# Mutating a nanobody against a UPF0033 domain

A proline set between a cysteine and a leucine marks this site, where a loop runs into a helix. The target is a UPF0033 domain-containing protein from Leptotrichiaceae, and the binder is a 118-residue nanobody. Every structure and outcome here is computed, and none comes from an experiment.

Target sequence: MIKINCMGYNCPLPVIMLREKYPLIMSGKKILLVTDHNLAVQNIEYYCSLNNLEYKSEEVLKGVWEITVSK

Starting nanobody: QVQLVESGGGLVQAGGSLRLSCVVSGSISSNSIIGWYRQAPGKQRELVAAIDSAGSFDYVDSVKGRFTISKDNAKKTVYLQMNSLKPEDTADYFCNLLDFVPGDPDVWGQGTQVTVSS

Folding the sequences together gives this model.
Amino acid sequence: MIKINCMGYNCPLPVIMLREKYPLIMSGKKILLVTDHNLAVQNIEYYCSLNNLEYKSEEVLKGVWEITVSK
Amino acid sequence: QVQLVESGGGLVQAGGSLRLSCVVSGSISSNSIIGWYRQAPGKQRELVAAIDSAGSFDYVDSVKGRFTISKDNAKKTVYLQMNSLKPEDTADYFCNLLDFVPGDPDVWGQGTQVTVSS
Repeated sequence: MIKINCMGYNCPLPVIMLREKYPLIMSGKKILLVTDHNLAVQNIEYYCSLNNLEYKSEEVLKGVWEITVSK
Repeated sequence: QVQLVESGGGLVQAGGSLRLSCVVSGSISSNSIIGWYRQAPGKQRELVAAIDSAGSFDYVDSVKGRFTISKDNAKKTVYLQMNSLKPEDTADYFCNLLDFVPGDPDVWGQGTQVTVSS
């Protein structure tokens, strides 16, 4: 599992960092992205839906979200 | 059909400033993101800053507080104001159009060279 630490980053950086891993996702790798921005979670979910990627979002601590992404 | 043209690079002494421009021509979607990237000799291209269509923006940590990204929608131009330049900022700077369409090739400009002398 590949970790992307997006704590402290505003939009649009988190979705860009995920998008940069698209070739790895399509190769079968799983991504764990961590963010403290609710809007970044929404943008990532939208990106995943448009790209037919599987995702699961979870608020693991107050104001901290983990998003797992796979093909 | 979309073209990006960077300009504003040059030679500047450490502590100096430059403003880069990225002029976008052609049709772009309302979901488009413009990013500034840089590539130093022998290194991989790295993200510097990005701004989305809603005007949200951020920077990588190495430039935060020194660089400012902005846009002028009427001129279809995205700017990168670079202040307090350091020799490690020396690189070829590229703007890039990203969208959310899966697997689409990125649209890149030709780049503009920034050289910061000590």

Numbering runs sequentially along each chain and follows no antibody scheme. At the start, the binder's CDR2 lies along the target's loop from Tyr9 to Pro12, while CDR3 meets the helices bearing Arg19 and Tyr47. All mutations are in the binder, and each mutant is made from, and compared with, the best design so far: the incumbent.

## D58L

Binder Asp58, in CDR2, packs against target Tyr9, Asn10 and Leu13 and hydrogen-bonds to the Asn10 backbone. With leucine here, the mutant scores far below the incumbent. No reliable pose emerges, plausibly because leucine's side chain cannot make that bond.

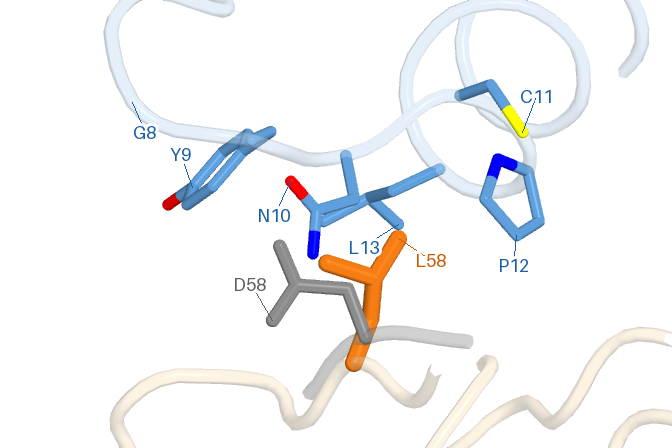
D58L beside target Tyr9, Asn10 and Leu13, with the old side chain gray, the new one orange and target residues blue. In every panel, a dashed line is a polar contact in that particular model; the text goes by what most predictions agree on, which may be fewer bonds.

## Y59I and L98Y

Binder Tyr59 in CDR2 grazes target Tyr9 and Leu13, while Leu98 in CDR3 rests on target Ile16 and Arg19. The double mutant scores about level with the incumbent and is not kept. Ile59 stays peripheral, Tyr98 trades target Ile16 for Tyr47, and binder Asp61 gains contact with target Tyr9. Gains and losses may cancel.

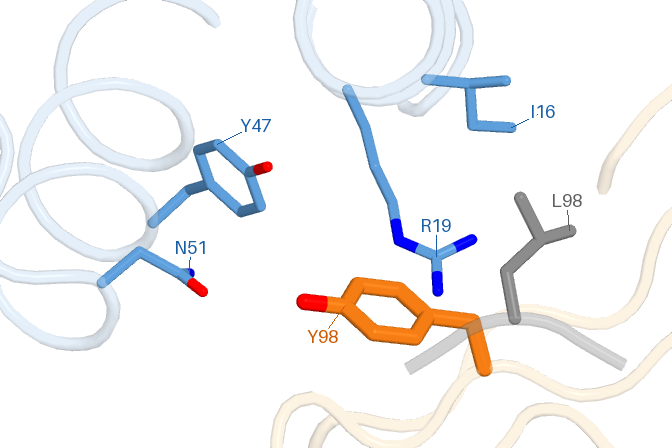
L98Y near target Ile16, Arg19 and Tyr47.

## D58N

Asparagine keeps the shape of binder Asp58, which bonds to the target's Asn10 backbone, but removes its charge. The score falls far below the incumbent's, with no dependable pose. Shape and polarity seem insufficient, suggesting that the carboxylate itself matters.

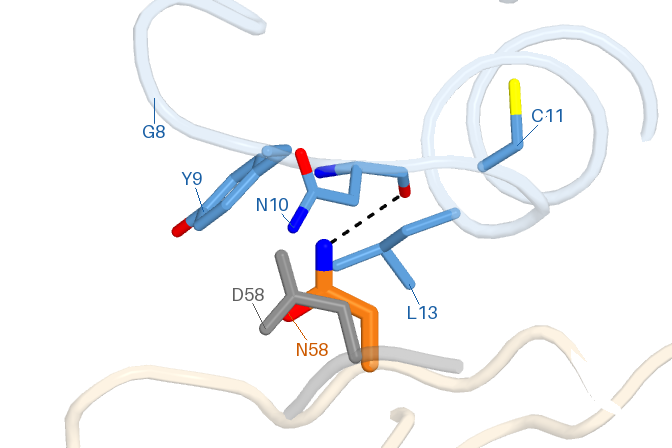
D58N beside target Tyr9, Asn10 and Leu13.

## F57K and D58P

Binder Phe57 uses its backbone to hydrogen-bond with target Asn10 and the Cys11 backbone, next to Asp58's bond to Asn10. Changed together, they score far below the incumbent, and the complex is not confidently placed. Proline removes the carboxylate and constrains the backbone, though lysine's share cannot be separated.

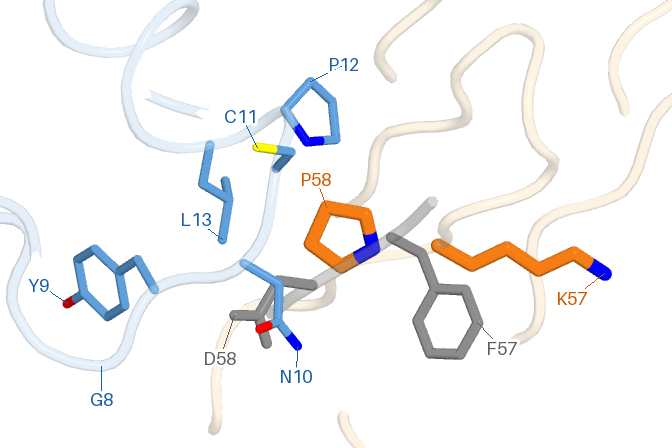
F57K and D58P along the target's stretch from Gly8 to Leu13.

## A50K

Binder Ala50, in CDR2, sets its methyl group against target Pro12. The lysine mutant scores far below the incumbent. It has no convincing pose, probably because a long side chain lacks room here.

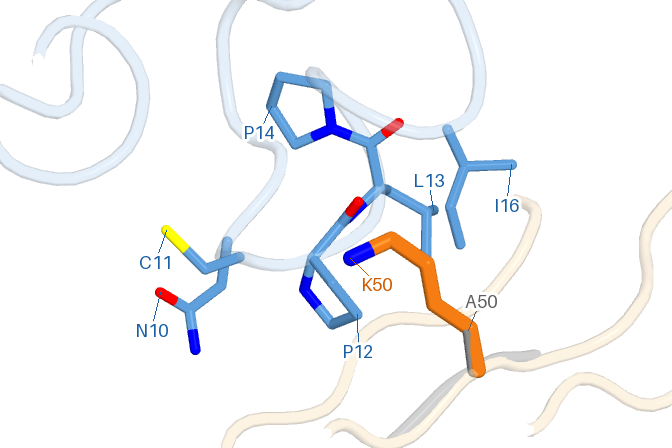
A50K laid onto the earlier design's pose, near target Cys11, Pro12 and Leu13.

## D58T

Threonine offers a hydroxyl in place of the binder carboxylate that meets target Asn10. This mutant lands far below the incumbent and yields no trustworthy pose. A short, neutral hydrogen-bonding group is apparently no substitute.

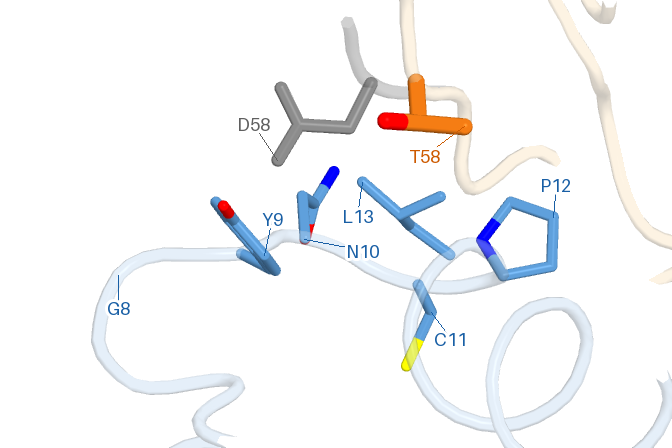
D58T beside target Tyr9, Asn10 and Leu13.

## A50F

Phenylalanine replaces binder Ala50 against target Pro12, and aromatic rings often stack well on proline. The result scores far below the incumbent. No pose is well supported, which suggests that space matters more here than chemistry.

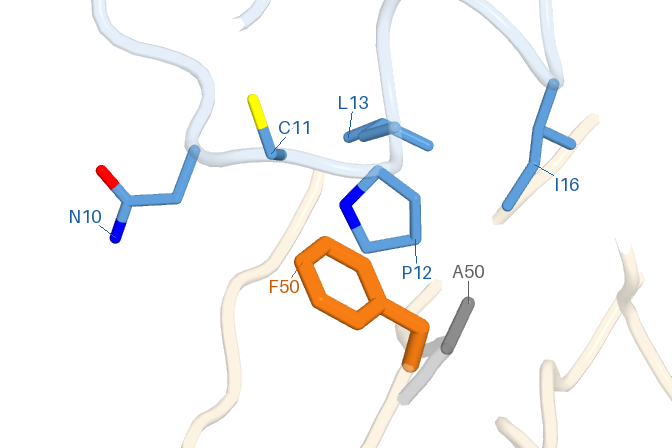
A50F near target Pro12, Leu13 and Ile16.

## Y59F

Binder Tyr59, which only brushes target Tyr9 and Leu13, loses its hydroxyl. The score is essentially unchanged, so the incumbent stays. Phe59 is just as marginal. Binder Asp61 picks up target Tyr9, and binder Phe100 exchanges target Tyr46 for Arg19. The hydroxyl appears dispensable.

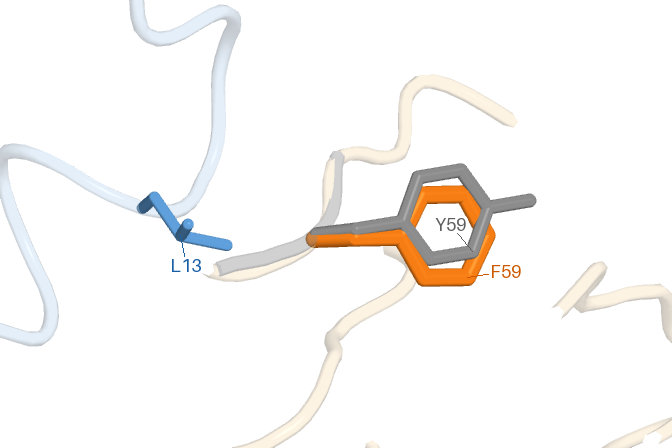
Y59F near target Leu13.

## S56N and D104T

Binder Ser56 in CDR2 packs against target Cys11, while Asp104 in CDR3 has no lasting target contact. The pair scores above the incumbent, and both mutations are carried forward. Asn56 still meets Cys11, and Thr104 just reaches target Arg19. These contacts do little to explain the gain, and neither mutation can be credited alone.

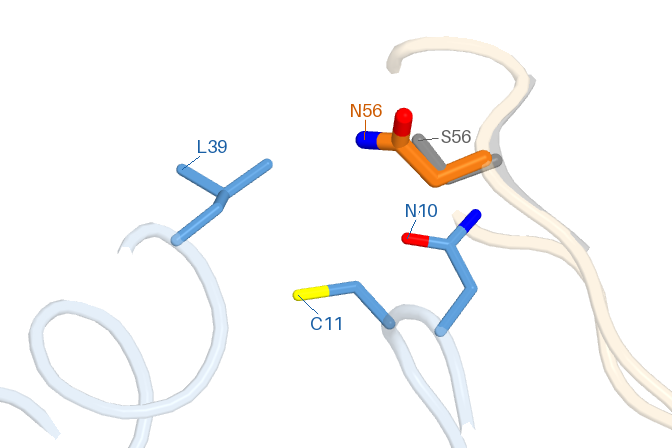
S56N near target Asn10, Cys11 and Leu39.

## F100M

Binder Phe100, in CDR3, lies against target Val15, Tyr46 and Tyr47, with its backbone hydrogen-bonded to target Asn51. Methionine scores above the incumbent and is adopted. Its contacts are the same, so they leave the gain unexplained. A flexible chain may settle between the tyrosines more easily than a rigid ring.

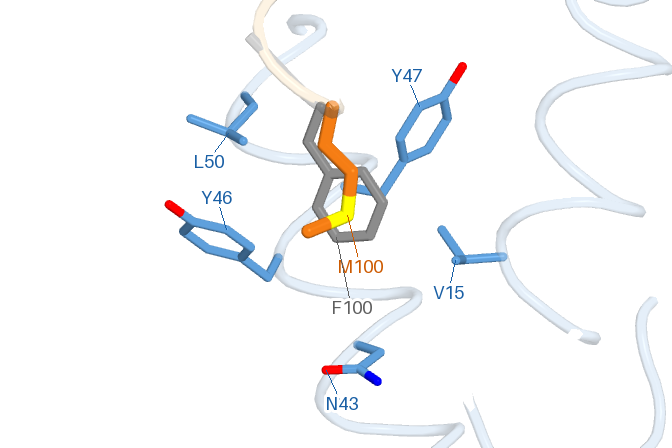
F100M among target Val15, Tyr46 and Tyr47.

## F57R

Arginine replaces binder Phe57, whose backbone bonds to target Asn10 and Cys11. The mutant scores on a par with the incumbent and is set aside. The Cys11 bond survives while the Asn10 bond goes. A position working through its backbone can plausibly tolerate quite different side chains.

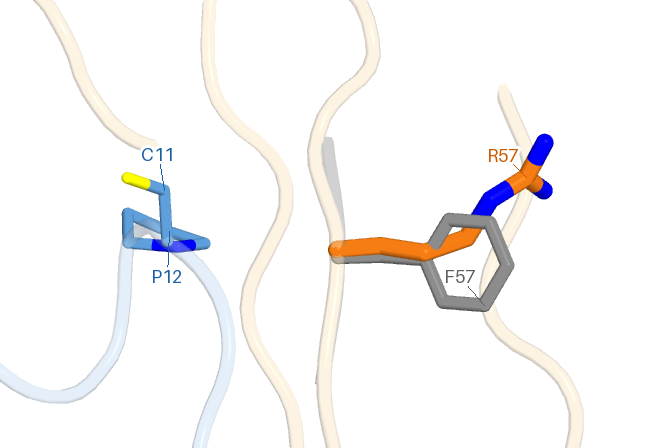
F57R beside target Cys11 and Pro12.

## A50M and F57L

These mutations alter binder Ala50, on target Pro12, and binder Phe57, bonded to target Asn10 and Cys11. Together they score far below the incumbent. The pose shifts: Met50 touches target Cys11, Pro12 and Leu39, while Leu57 loses both bonds and merely skims Leu39. Binder Ile33, Asp52 and Asn56 also lose contacts, although others form. Methionine's bulk may displace the loop, but this pair does not isolate it.

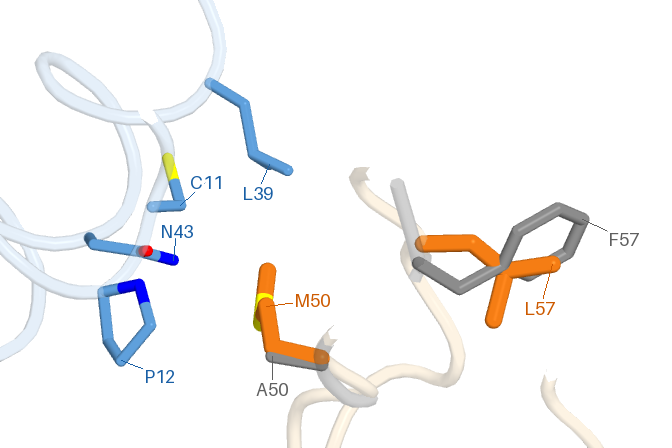
A50M and F57L near target Cys11, Pro12 and Leu39, with the old binder laid onto the new pose.

## D58V

Branched, nonpolar valine replaces binder Asp58 and its contacts with target Tyr9, Asn10 and Leu13. It scores far below the incumbent. Val58 packs on target Pro12 and Leu13 with no bond to Asn10. Binder Phe57 also loses its bond to target Cys11, and binder Asp61 its bond to target Tyr9, suggesting that aspartate holds the neighboring contacts in register.

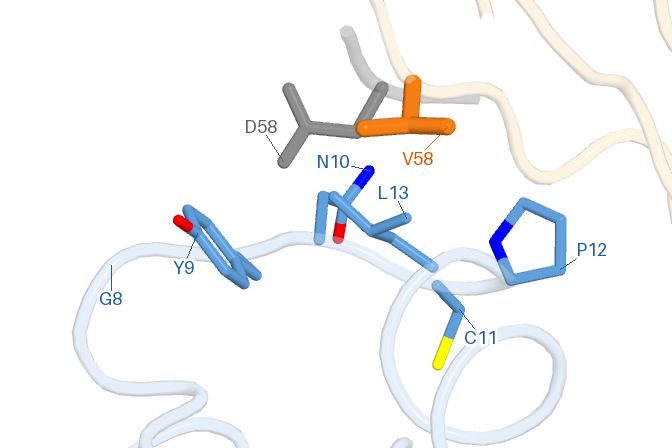
D58V beside target Asn10, Pro12 and Leu13.

## L98D

In the incumbent, binder Leu98 packs against target Arg19, and this mutation puts a negative charge there. The mutant scores below the incumbent. Asp98 does form a salt bridge with Arg19, but binder Met100 loses target Tyr46 and Asn51, and binder Pro102 also loses Asn51. The charge pair seems not to repay the disturbed CDR3 packing.

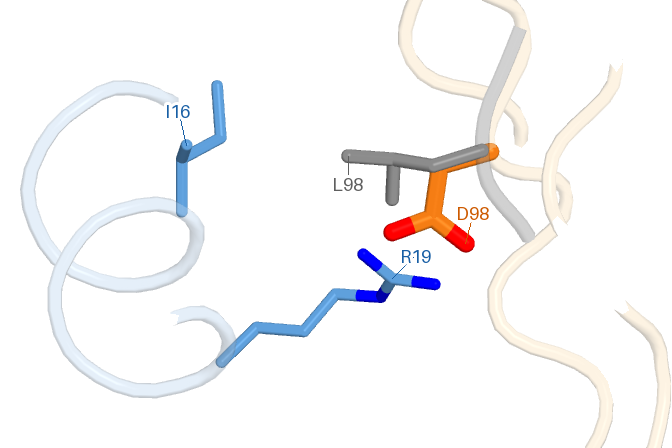
L98D near target Ile16 and Arg19.

## N56H

Binder Asn56, resting on target Cys11, becomes histidine. Scoring neither clearly above nor below, the mutant leaves the incumbent in place. His56 adds target Leu39, while binder Phe57 loses its bond to target Asn10, perhaps an even trade.

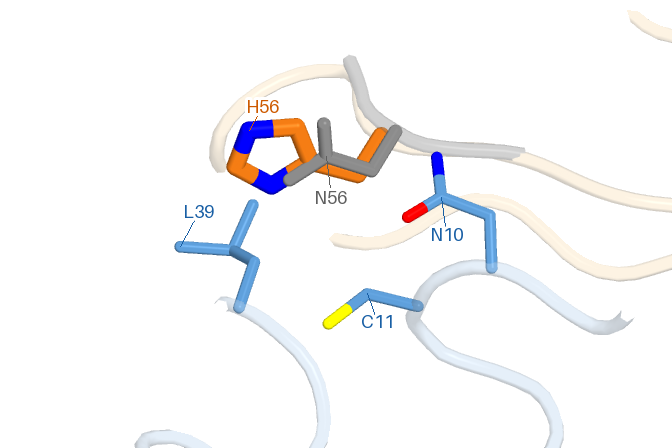
N56H near target Asn10, Cys11 and Leu39.

## A50Y

Tyrosine brings a ring and a hydroxyl to where binder Ala50 meets target Pro12. Its score sits far below the incumbent's. The pose is uncertain, again consistent with crowding.

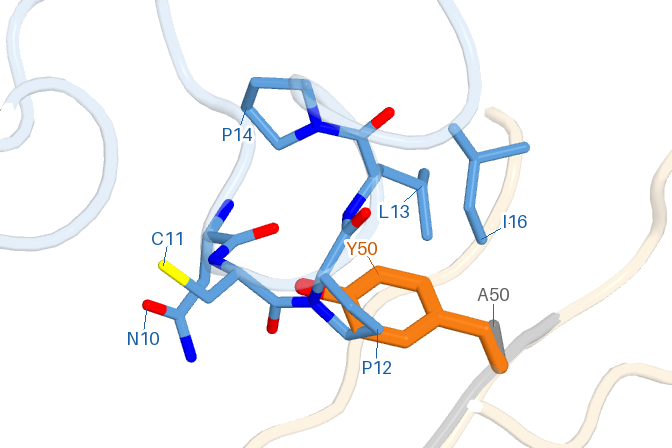
A50Y laid onto the earlier design's pose, near target Pro12, Leu13 and Ile16.

## I33V

Binder Ile33, in CDR1, covers target Pro12 and Ile16, and valine is one carbon smaller. The mutant scores below the incumbent. Val33 keeps both partners, but binder Met100 loses target Tyr46. The extra carbon may help support the surrounding packing.

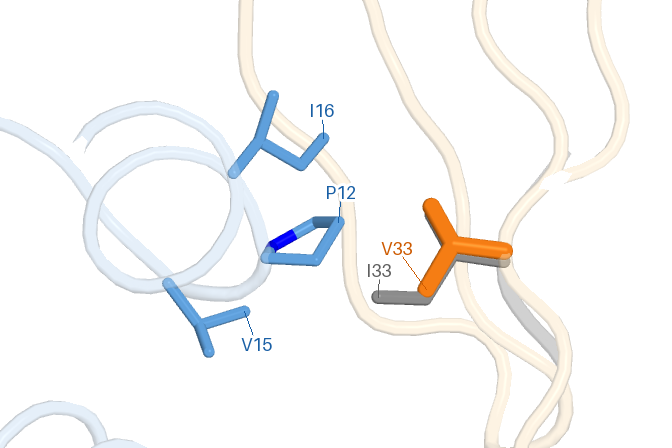
I33V near target Pro12, Val15 and Ile16.

## A50F with Asn56, Thr104 and Met100

Phenylalanine again replaces binder Ala50 against target Pro12, now in the updated incumbent. It scores far below that design, with no credible pose. The mutations adopted elsewhere have apparently made no room for a ring.

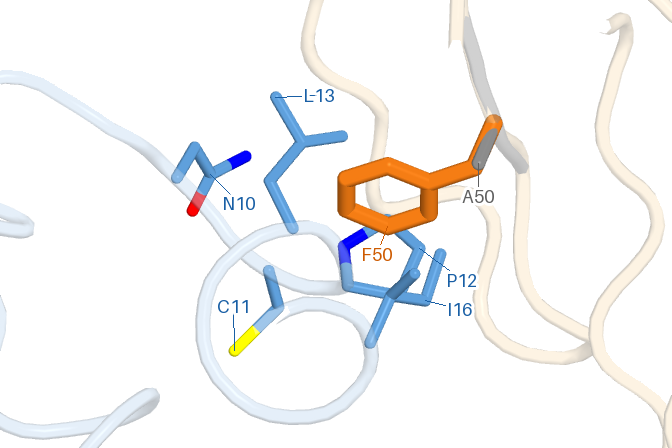
A50F laid onto the earlier design's pose, near target Pro12, Leu13 and Ile16.

## L98W

Tryptophan replaces binder Leu98, which packs against target Arg19. This mutant scores above the incumbent and takes its place. Trp98 spans target Val15, Ile16, Arg19 and Tyr47, although binder Met100 gives up its backbone bond to target Asn51. The broad indole probably succeeds by covering Ile16 and Tyr47 at once, which neither leucine nor tyrosine did.

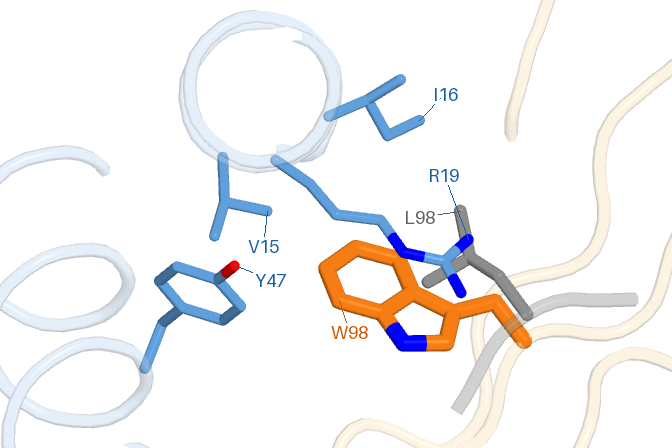
L98W among target Val15, Ile16, Arg19 and Tyr47.

## The resulting design

The best design carries S56N, L98W, F100M and D104T. It scores far above the starting nanobody, and its interface is predicted with confidence.

Final nanobody: QVQLVESGGGLVQAGGSLRLSCVVSGSISSNSIIGWYRQAPGKQRELVAAIDSAGNFDYVDSVKGRFTISKDNAKKTVYLQMNSLKPEDTADYFCNLWDMVPGTPDVWGQGTQVTVSS

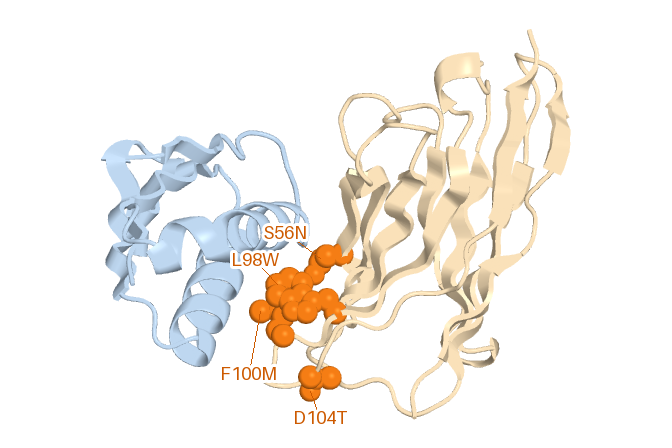
The whole final complex, with the target pale blue, the binder pale orange and side chains that differ from the start as orange spheres.

## What this target wants from a binder

At the target's loop, the predictions favor a precise fit. Keep aspartate at binder position 58 for the target's Asn10 backbone, and alanine at 50 against target Pro12. Preserve the backbone bond from binder 57 to target Cys11, and prefer isoleucine to valine at binder 33. Binder positions 56, 57 and 59 appear to allow some variety, and Asn56 and Thr104 are supported only as a pair.

On the target's helices, the predictions favor broad, largely nonpolar coverage: tryptophan at binder 98 across target Val15, Ile16, Arg19 and Tyr47, and methionine at binder 100 against target Tyr46 and Tyr47. Binder Asp106 already supplies a modelled salt bridge to target Arg19.

For the best predicted binding, avoid bulk at binder 50, neutral replacements at 58, and an acid at 98 that gains a charge pair at the expense of packing.